User: The target is proteasome assembly chaperone 4 from Saprolegniaceae.

Target sequence: MADQVTTMMDGLHVAQDPAAADGARIINFSSKFVDQAFNVQLWLLEHACFVWIGLTSDAAALGSLSTAIKTPYDPFPLAASLLGGPGDEAEAQIAQRLVLKTKKQVFVSCNLPDDPELAAFVERAILARLRDEAFV

Starting binder: PSEEEKIKELLKEIVKEYPELKGVDVDKLVKDIKEGKYQGGFNYLELPLKVLIEGVLSEEDKETLKKMIKNQIKKYKKENQ

The two are predicted to dock like this:
Amino acid sequence: MADQVTTMMDGLHVAQDPAAADGARIINFSSKFVDQAFNVQLWLLEHACFVWIGLTSDAAALGSLSTAIKTPYDPFPLAASLLGGPGDEAEAQIAQRLVLKTKKQVFVSCNLPDDPELAAFVERAILARLRDEAFV
Amino acid sequence: PSEEEKIKELLKEIVKEYPELKGVDVDKLVKDIKEGKYQGGFNYLELPLKVLIEGVLSEEDKETLKKMIKNQIKKYKKENQ
Repeated sequence: MADQVTTMMDGLHVAQDPAAADGARIINFSSKFVDQAFNVQLWLLEHACFVWIGLTSDAAALGSLSTAIKTPYDPFPLAASLLGGPGDEAEAQIAQRLVLKTKKQVFVSCNLPDDPELAAFVERAILARLRDEAFV
Repeated sequence: PSEEEKIKELLKEIVKEYPELKGVDVDKLVKDIKEGKYQGGFNYLELPLKVLIEGVLSEEDKETLKKMIKNQIKKYKKENQ
């Protein structure tokens, strides 16, 4: 139960998600960068991680989806777009950097405006949460 | 085959695999997701289904995603009865 206090300090919603299943944790949290409030949903799986990012002011939407995975041939992870087509390089790069930290395949849906400082802040918040969950 | 057809076929396989989902109308479920009439359908069905179709996942993670989808379909079934 000490984990509940730590979770609340990061603006985390401590919730038992009814869709959750064995072998997965679903984490929802919110934070703020300047005047931009954002939501993050994490799915923590045995060998993979999902990350959905969106502004609190926006309705939740599919947006785009990218994936990244470490290969034996390149120290930098390989990325691909699964939905929304090429052109969302920030999304793919977040996925690639998260692979380096988690050592797992990562899926990212990033629905943020084109603002590198916001994106960097959100990525740091995600990493901090992943460390709190002992996923990294 | 189209992405919708792949999603529909995968949903049919999942409904067949889990006896507690007997009676679920997959065509209606797909329509309800597309029309935004099902809360949670995007985050808990459409995204994990897309990942199952396009992703390269371990068998363990595939089974975990199927169970999450099964639980969400079970919730949908209760709400439509």

Advisor: All structures and binding effects here are computed estimates that would need confirming by experiment.

User: Is Y44L/E54Q likely to make the binder stickier?

Advisor: Yes, likely much stickier, so this becomes the parent sequence. In the binder's third helix, Tyr44 hydrogen-bonds to target Asp17 and Gln41, whereas Leu44 nestles against target Gln41 and Trp52. Gln54 only grazes target Leu82, where Glu54 rests. Nonpolar contact with Trp52 may help, but neither swap is tested alone.

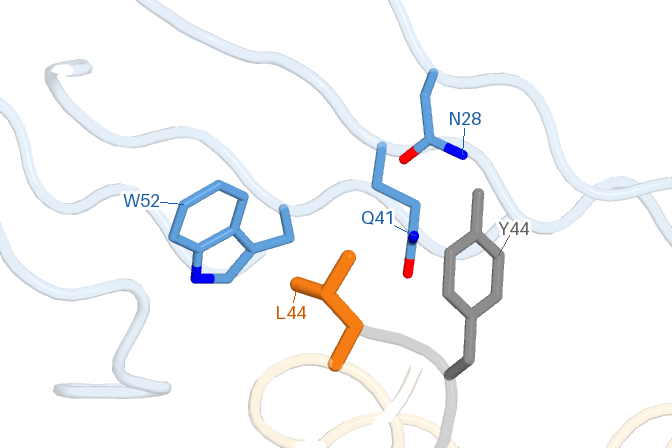
Y44L overlaid near target Asn28, Gln41 and Trp52, with the old side chain gray, the new orange and target residues blue. Here and below, any dashes link polar atoms that lie close in one sampled model; the discussion ignores those that don't recur across predictions.

User: How does V56H/T64W fare against the parent sequence?

Advisor: Far worse, with no reliable bound structure predicted. The parent's loop residue Val56 touches target Phe107, and its fourth-helix Thr64 touches target Leu45. The larger rings may not fit.

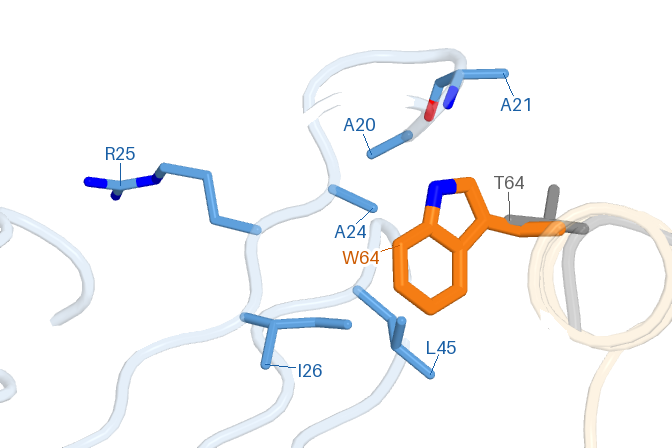
T64W near target Ala24, Ile26 and Leu45.

User: Does L47F/Q54D strengthen the binder's hold?

Advisor: No, predicted binding gets much weaker. Third-helix Phe47 keeps leucine's contacts with target Phe50, Leu62 and Leu65 and adds Val51, Trp52 and Phe107. Asp54 still just brushes target Leu82, while binder Lys50 loses target Leu83. The rigid ring or the added charge could be responsible.

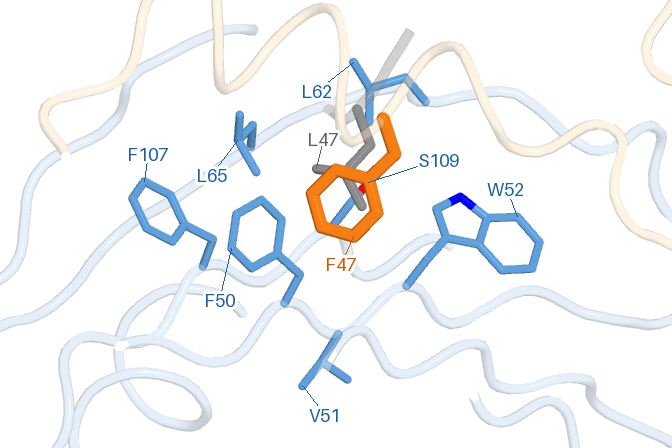
L47F among target Phe50, Trp52, Leu62 and Phe107.

User: What does L45E/V56A do to the strength of the complex?

Advisor: It weakens it greatly in the prediction, and the binder sits differently. Third-helix Leu45 lightly touches target Trp43, while Glu45 grazes target Ala60 instead. Binder Ala56 keeps target Phe107 and gains a backbone hydrogen bond to Gln105. A charge may suit the greasy Trp43 surface poorly.

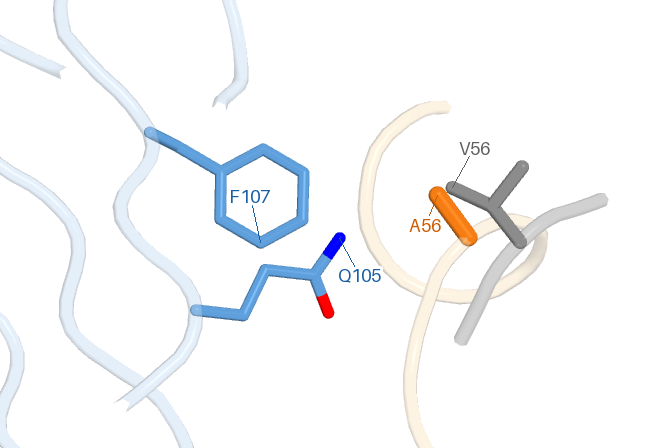
V56A beside target Gln105 and Phe107.

User: Is the effect of L47M on affinity enhancing, neutral or detrimental?

Advisor: Enhancing, as modelled, making this the parent sequence. Binder Met47 keeps target Phe50 and Leu62, gives up Leu65 and reaches Val51 and Trp52. Phenylalanine reaches those too, so methionine's advantage may be a flexible chain that adapts to this hydrophobic patch.

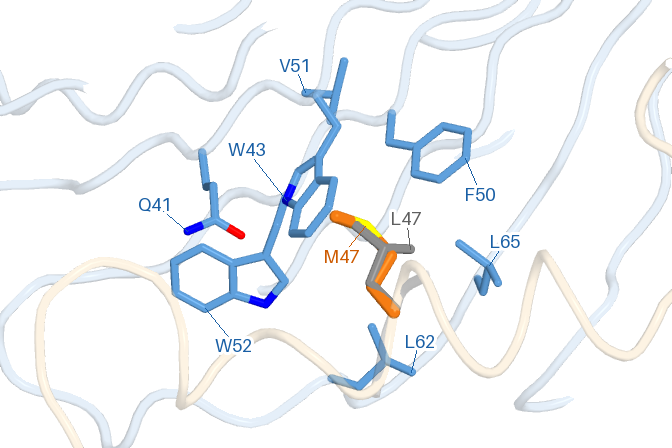
L47M among target Phe50, Val51, Trp52 and Leu62.

User: Rate L45Y: helps, hurts or neutral?

Advisor: It hurts predicted binding badly. Binder Leu45 now leans on target Trp43, but Tyr45 finds no lasting partner. Binder Leu44, Met47 and Pro48 also lose target Gln41, Val51 and Phe50 respectively, suggesting that the ring unsettles this stretch of helix.

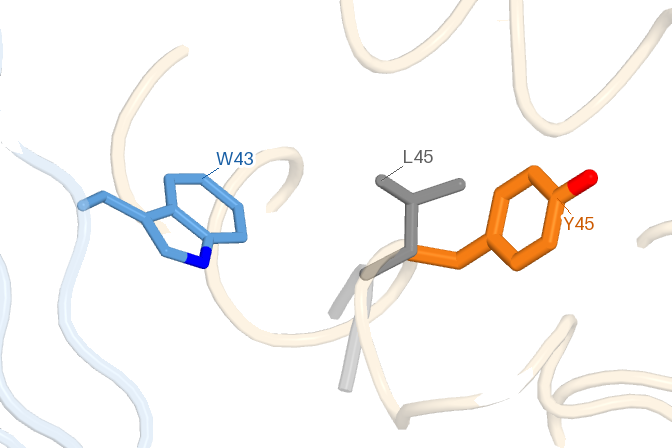
L45Y beside target Trp43.

User: Is E60R likely to make the binder stickier?

Advisor: No, likely unchanged, so the parent sequence stays. Fourth-helix Glu60 hydrogen-bonds to target His47 but lies near the like-charged target Glu46. Arg60 forms a salt bridge with that glutamate, yet the His47 bond goes, as does binder Asp61's bond to the target Ala48 backbone. Gain and loss may cancel.

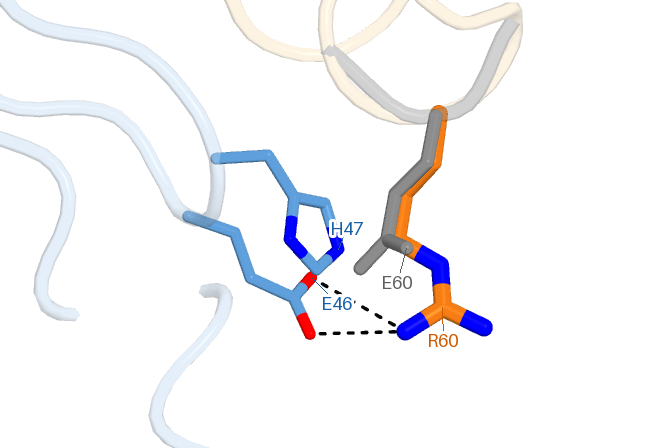
E60R beside target Glu46 and His47.

User: How does E46Q/I69V fare?

Advisor: Far worse, by prediction. The binder's third-helix Glu46 lies against target Leu62, which Gln46 hardly reaches. In the fourth helix, shortening Ile69 to valine loses target Trp43. Either loss of packing could matter.

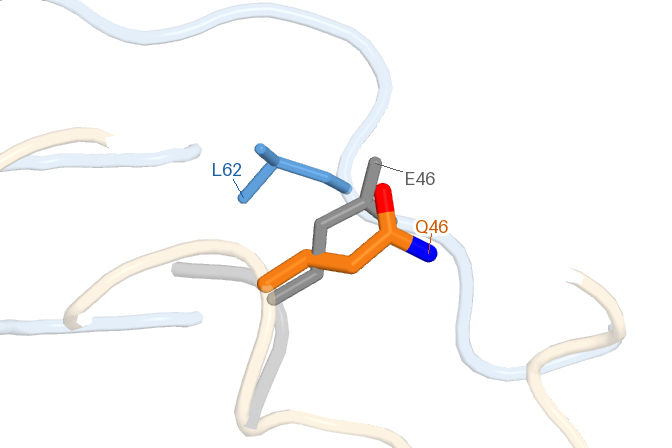
E46Q beside target Leu62.

User: Does M47W/L65D strengthen the hold?

Advisor: No, computed binding is much weaker and the binder shifts. Its Trp47 retains methionine's partners and adds target Leu65. The binder's own Leu65, in the fourth helix, covers target Trp43 and Phe50, while Asp65 keeps only Phe50. Crowding at 47 and a charge against aromatic rings are both plausible costs.

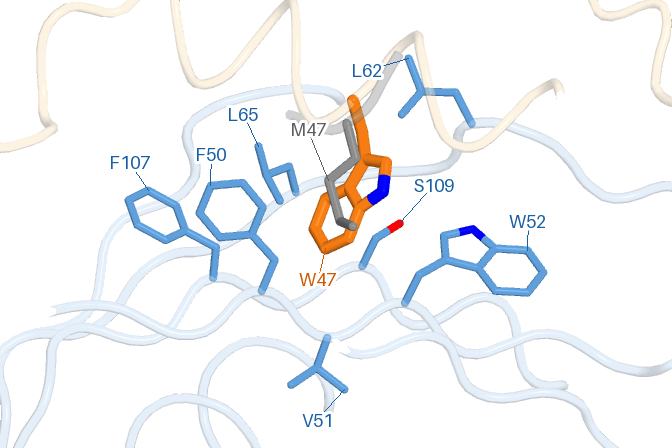
M47W among target Phe50, Trp52, Leu62 and Leu65.

User: What does G41H/M68V do to the complex?

Advisor: It is predicted to weaken it sharply. Fourth-helix Met68 spans target Ala24, Arg25, Ile26, Trp43 and Leu45, but Val68 reaches only Ile26, and binder Ile69 and Gln72 lose their contacts. Third-helix His41 lacks glycine's faint touch on target Gln41. Valine seems too short, though the swaps aren't separated.

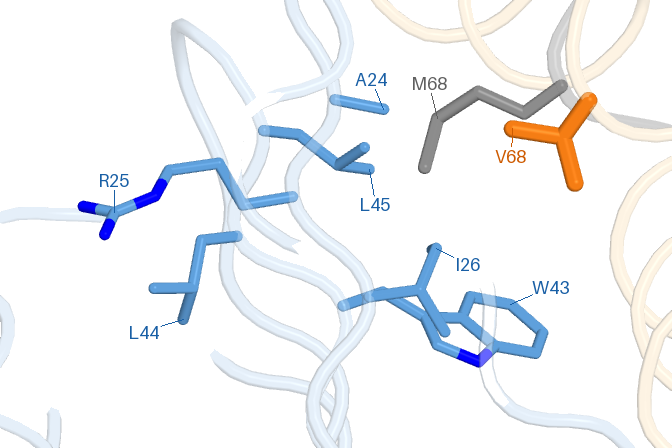
M68V near target Ala24, Ile26, Trp43 and Leu45.

User: How would you classify L57E?

Advisor: Detrimental to predicted affinity. The binder's loop residue Leu57 sits against target Phe50 and Phe107. Glu57 leaves both, making only a backbone hydrogen bond to target Gln105, and the binder moves. That aromatic pair appears to prefer a nonpolar neighbour.

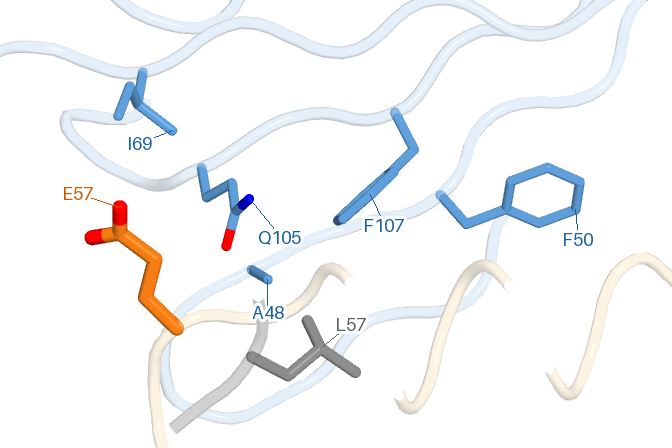
L57E near target Phe50, Gln105 and Phe107.

User: Does S58A/E60Q help or hurt?

Advisor: It hurts considerably in the model. Loop residue Ser58 skims target His47, and Ala58 loses that touch. Binder Gln60 removes the repulsion with target Glu46 but also the hydrogen bond to His47, with no salt bridge to compensate. The binder slides, loosening contacts along its third helix.

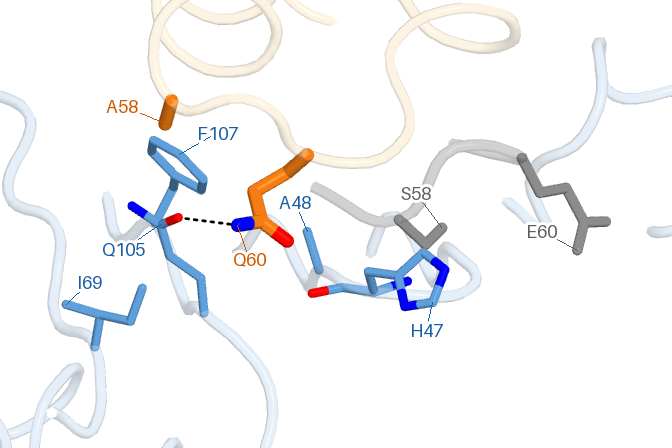
S58A/E60Q overlaid near target His47 and Ala48.

User: Is G41Q/L65I likely to make it stickier?

Advisor: No, likely about the same, and neither swap is kept. Binder Gln41 has no stable partner, and Ile65 keeps target Trp43 but loses Phe50. Binder Met47 and Val51 pick up target Trp43, perhaps offsetting contacts lost elsewhere.

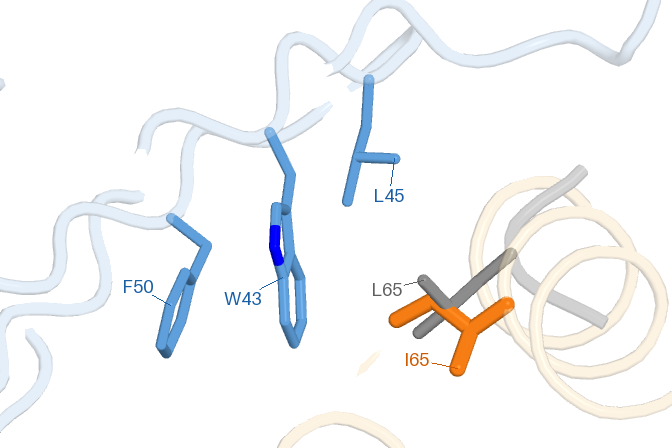
L65I near target Trp43, Leu45 and Phe50.

User: How does V56N/L65G fare?

Advisor: Better, by prediction, and it becomes the parent sequence. Binder Asn56 leaves target Phe107 and grazes Gln105, while Gly65 trades leucine's packing for faint contact with target Trp43 and Leu45. Those losses don't explain the gain, but neighbours may: binder Lys50 gains target Leu65, Thr64 gains target Leu45, and Gly55 makes a backbone hydrogen bond to target Gln105.

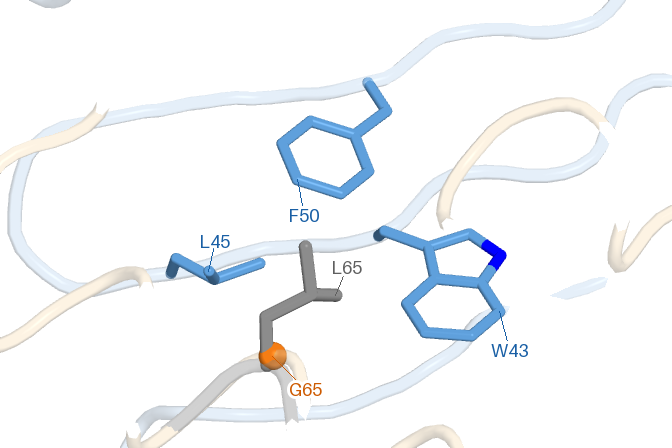
L65G near target Trp43, Leu45 and Phe50.

User: Does P48H/D61N strengthen the hold?

Advisor: No, predicted binding is far weaker, with no dependable placement. The parent's third-helix Pro48 fits against target Trp43 and Phe50. Its fourth-helix Asp61 hydrogen-bonds to the backbone of target Glu46, His47 and Ala48. A carboxylate suits backbone NH groups, and asparagine may accept those bonds less well, though His48 could also interfere.

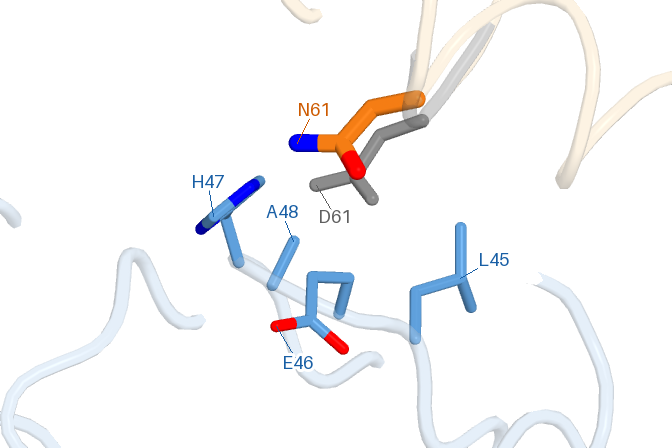
D61N overlaid on the earlier pose, beside target Leu45, Glu46, His47 and Ala48.

User: What does N56L/D61N do to the complex?

Advisor: It weakens it greatly in the prediction, again leaving the placement uncertain. Binder Asn56 has only a slight contact with target Gln105 to lose, whereas Asp61 grips the target backbone. Suspicion falls on D61N, shared with the previous step but never tested alone.

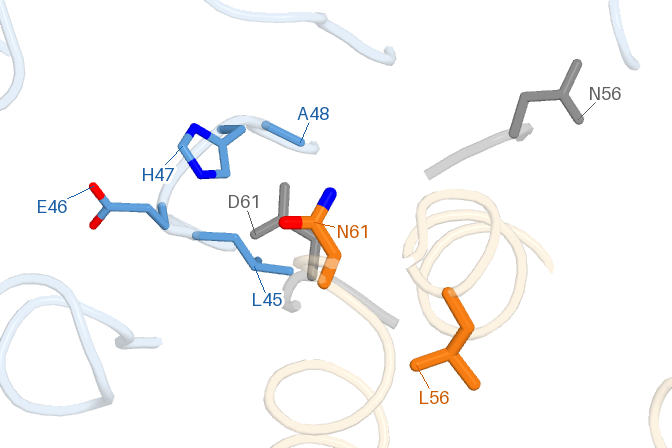
N56L/D61N overlaid on the earlier pose, near target Leu45, Glu46, His47 and Ala48.

User: How would you classify N43S/M68V?

Advisor: Strongly detrimental, as computed. Third-helix Ser43 skims target Ala60 just as asparagine does. Binder Val68 keeps target Ile26 and Trp43 and adds Ala21, but loses Ala24, Arg25 and Leu45, and binder Thr64 also loses Leu45. This again suggests that methionine's reach matters.

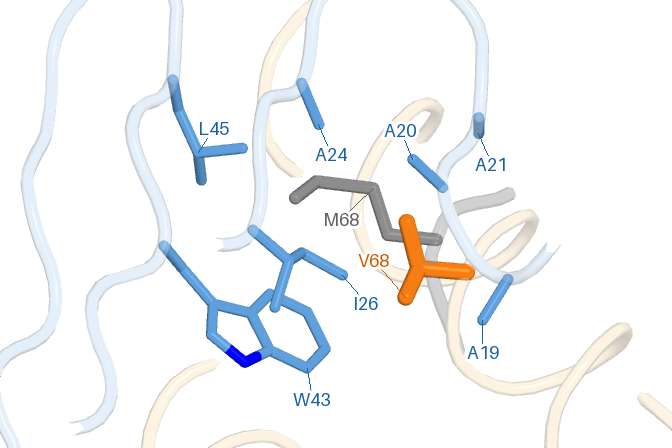
M68V near target Ala21, Ile26, Trp43 and Leu45.

User: Which design comes out best?

Advisor: The one carrying Y44L/L47M/E54Q/V56N/L65G, with a confidently modelled interface and predicted binding far better than the start.

Its sequence: PSEEEKIKELLKEIVKEYPELKGVDVDKLVKDIKEGKYQGGFNLLEMPLKVLIQGNLSEEDKETGKKMIKNQIKKYKKENQ

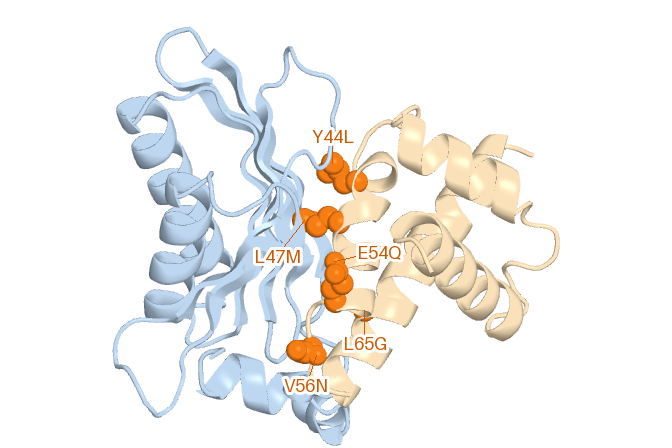
The final complex, with the target pale blue, the binder pale orange and changed side chains as orange spheres.

User: What does this target want from a binder?

Advisor: The predictions favor nonpolar side chains fitted to the target's strands: binder Leu44 and flexible Met47 at Trp52, Leu45 at Trp43, Leu57 at Phe50 and Phe107, and long Met68 across Ile26, Trp43 and Leu45. They also favor keeping binder Asp61 against the backbone of the target's Glu46 to Ala48 loop. Binder position 60 tolerates glutamate or arginine, and 65 can do without a large side chain, at least alongside Asn56.

They disfavor tyrosine at binder position 45 and glutamate at 57. On the weaker evidence of paired swaps, they also argue against aromatic rings at 47, 48 or 64, acids at 45 or 65, asparagine at 61 and valine at 68.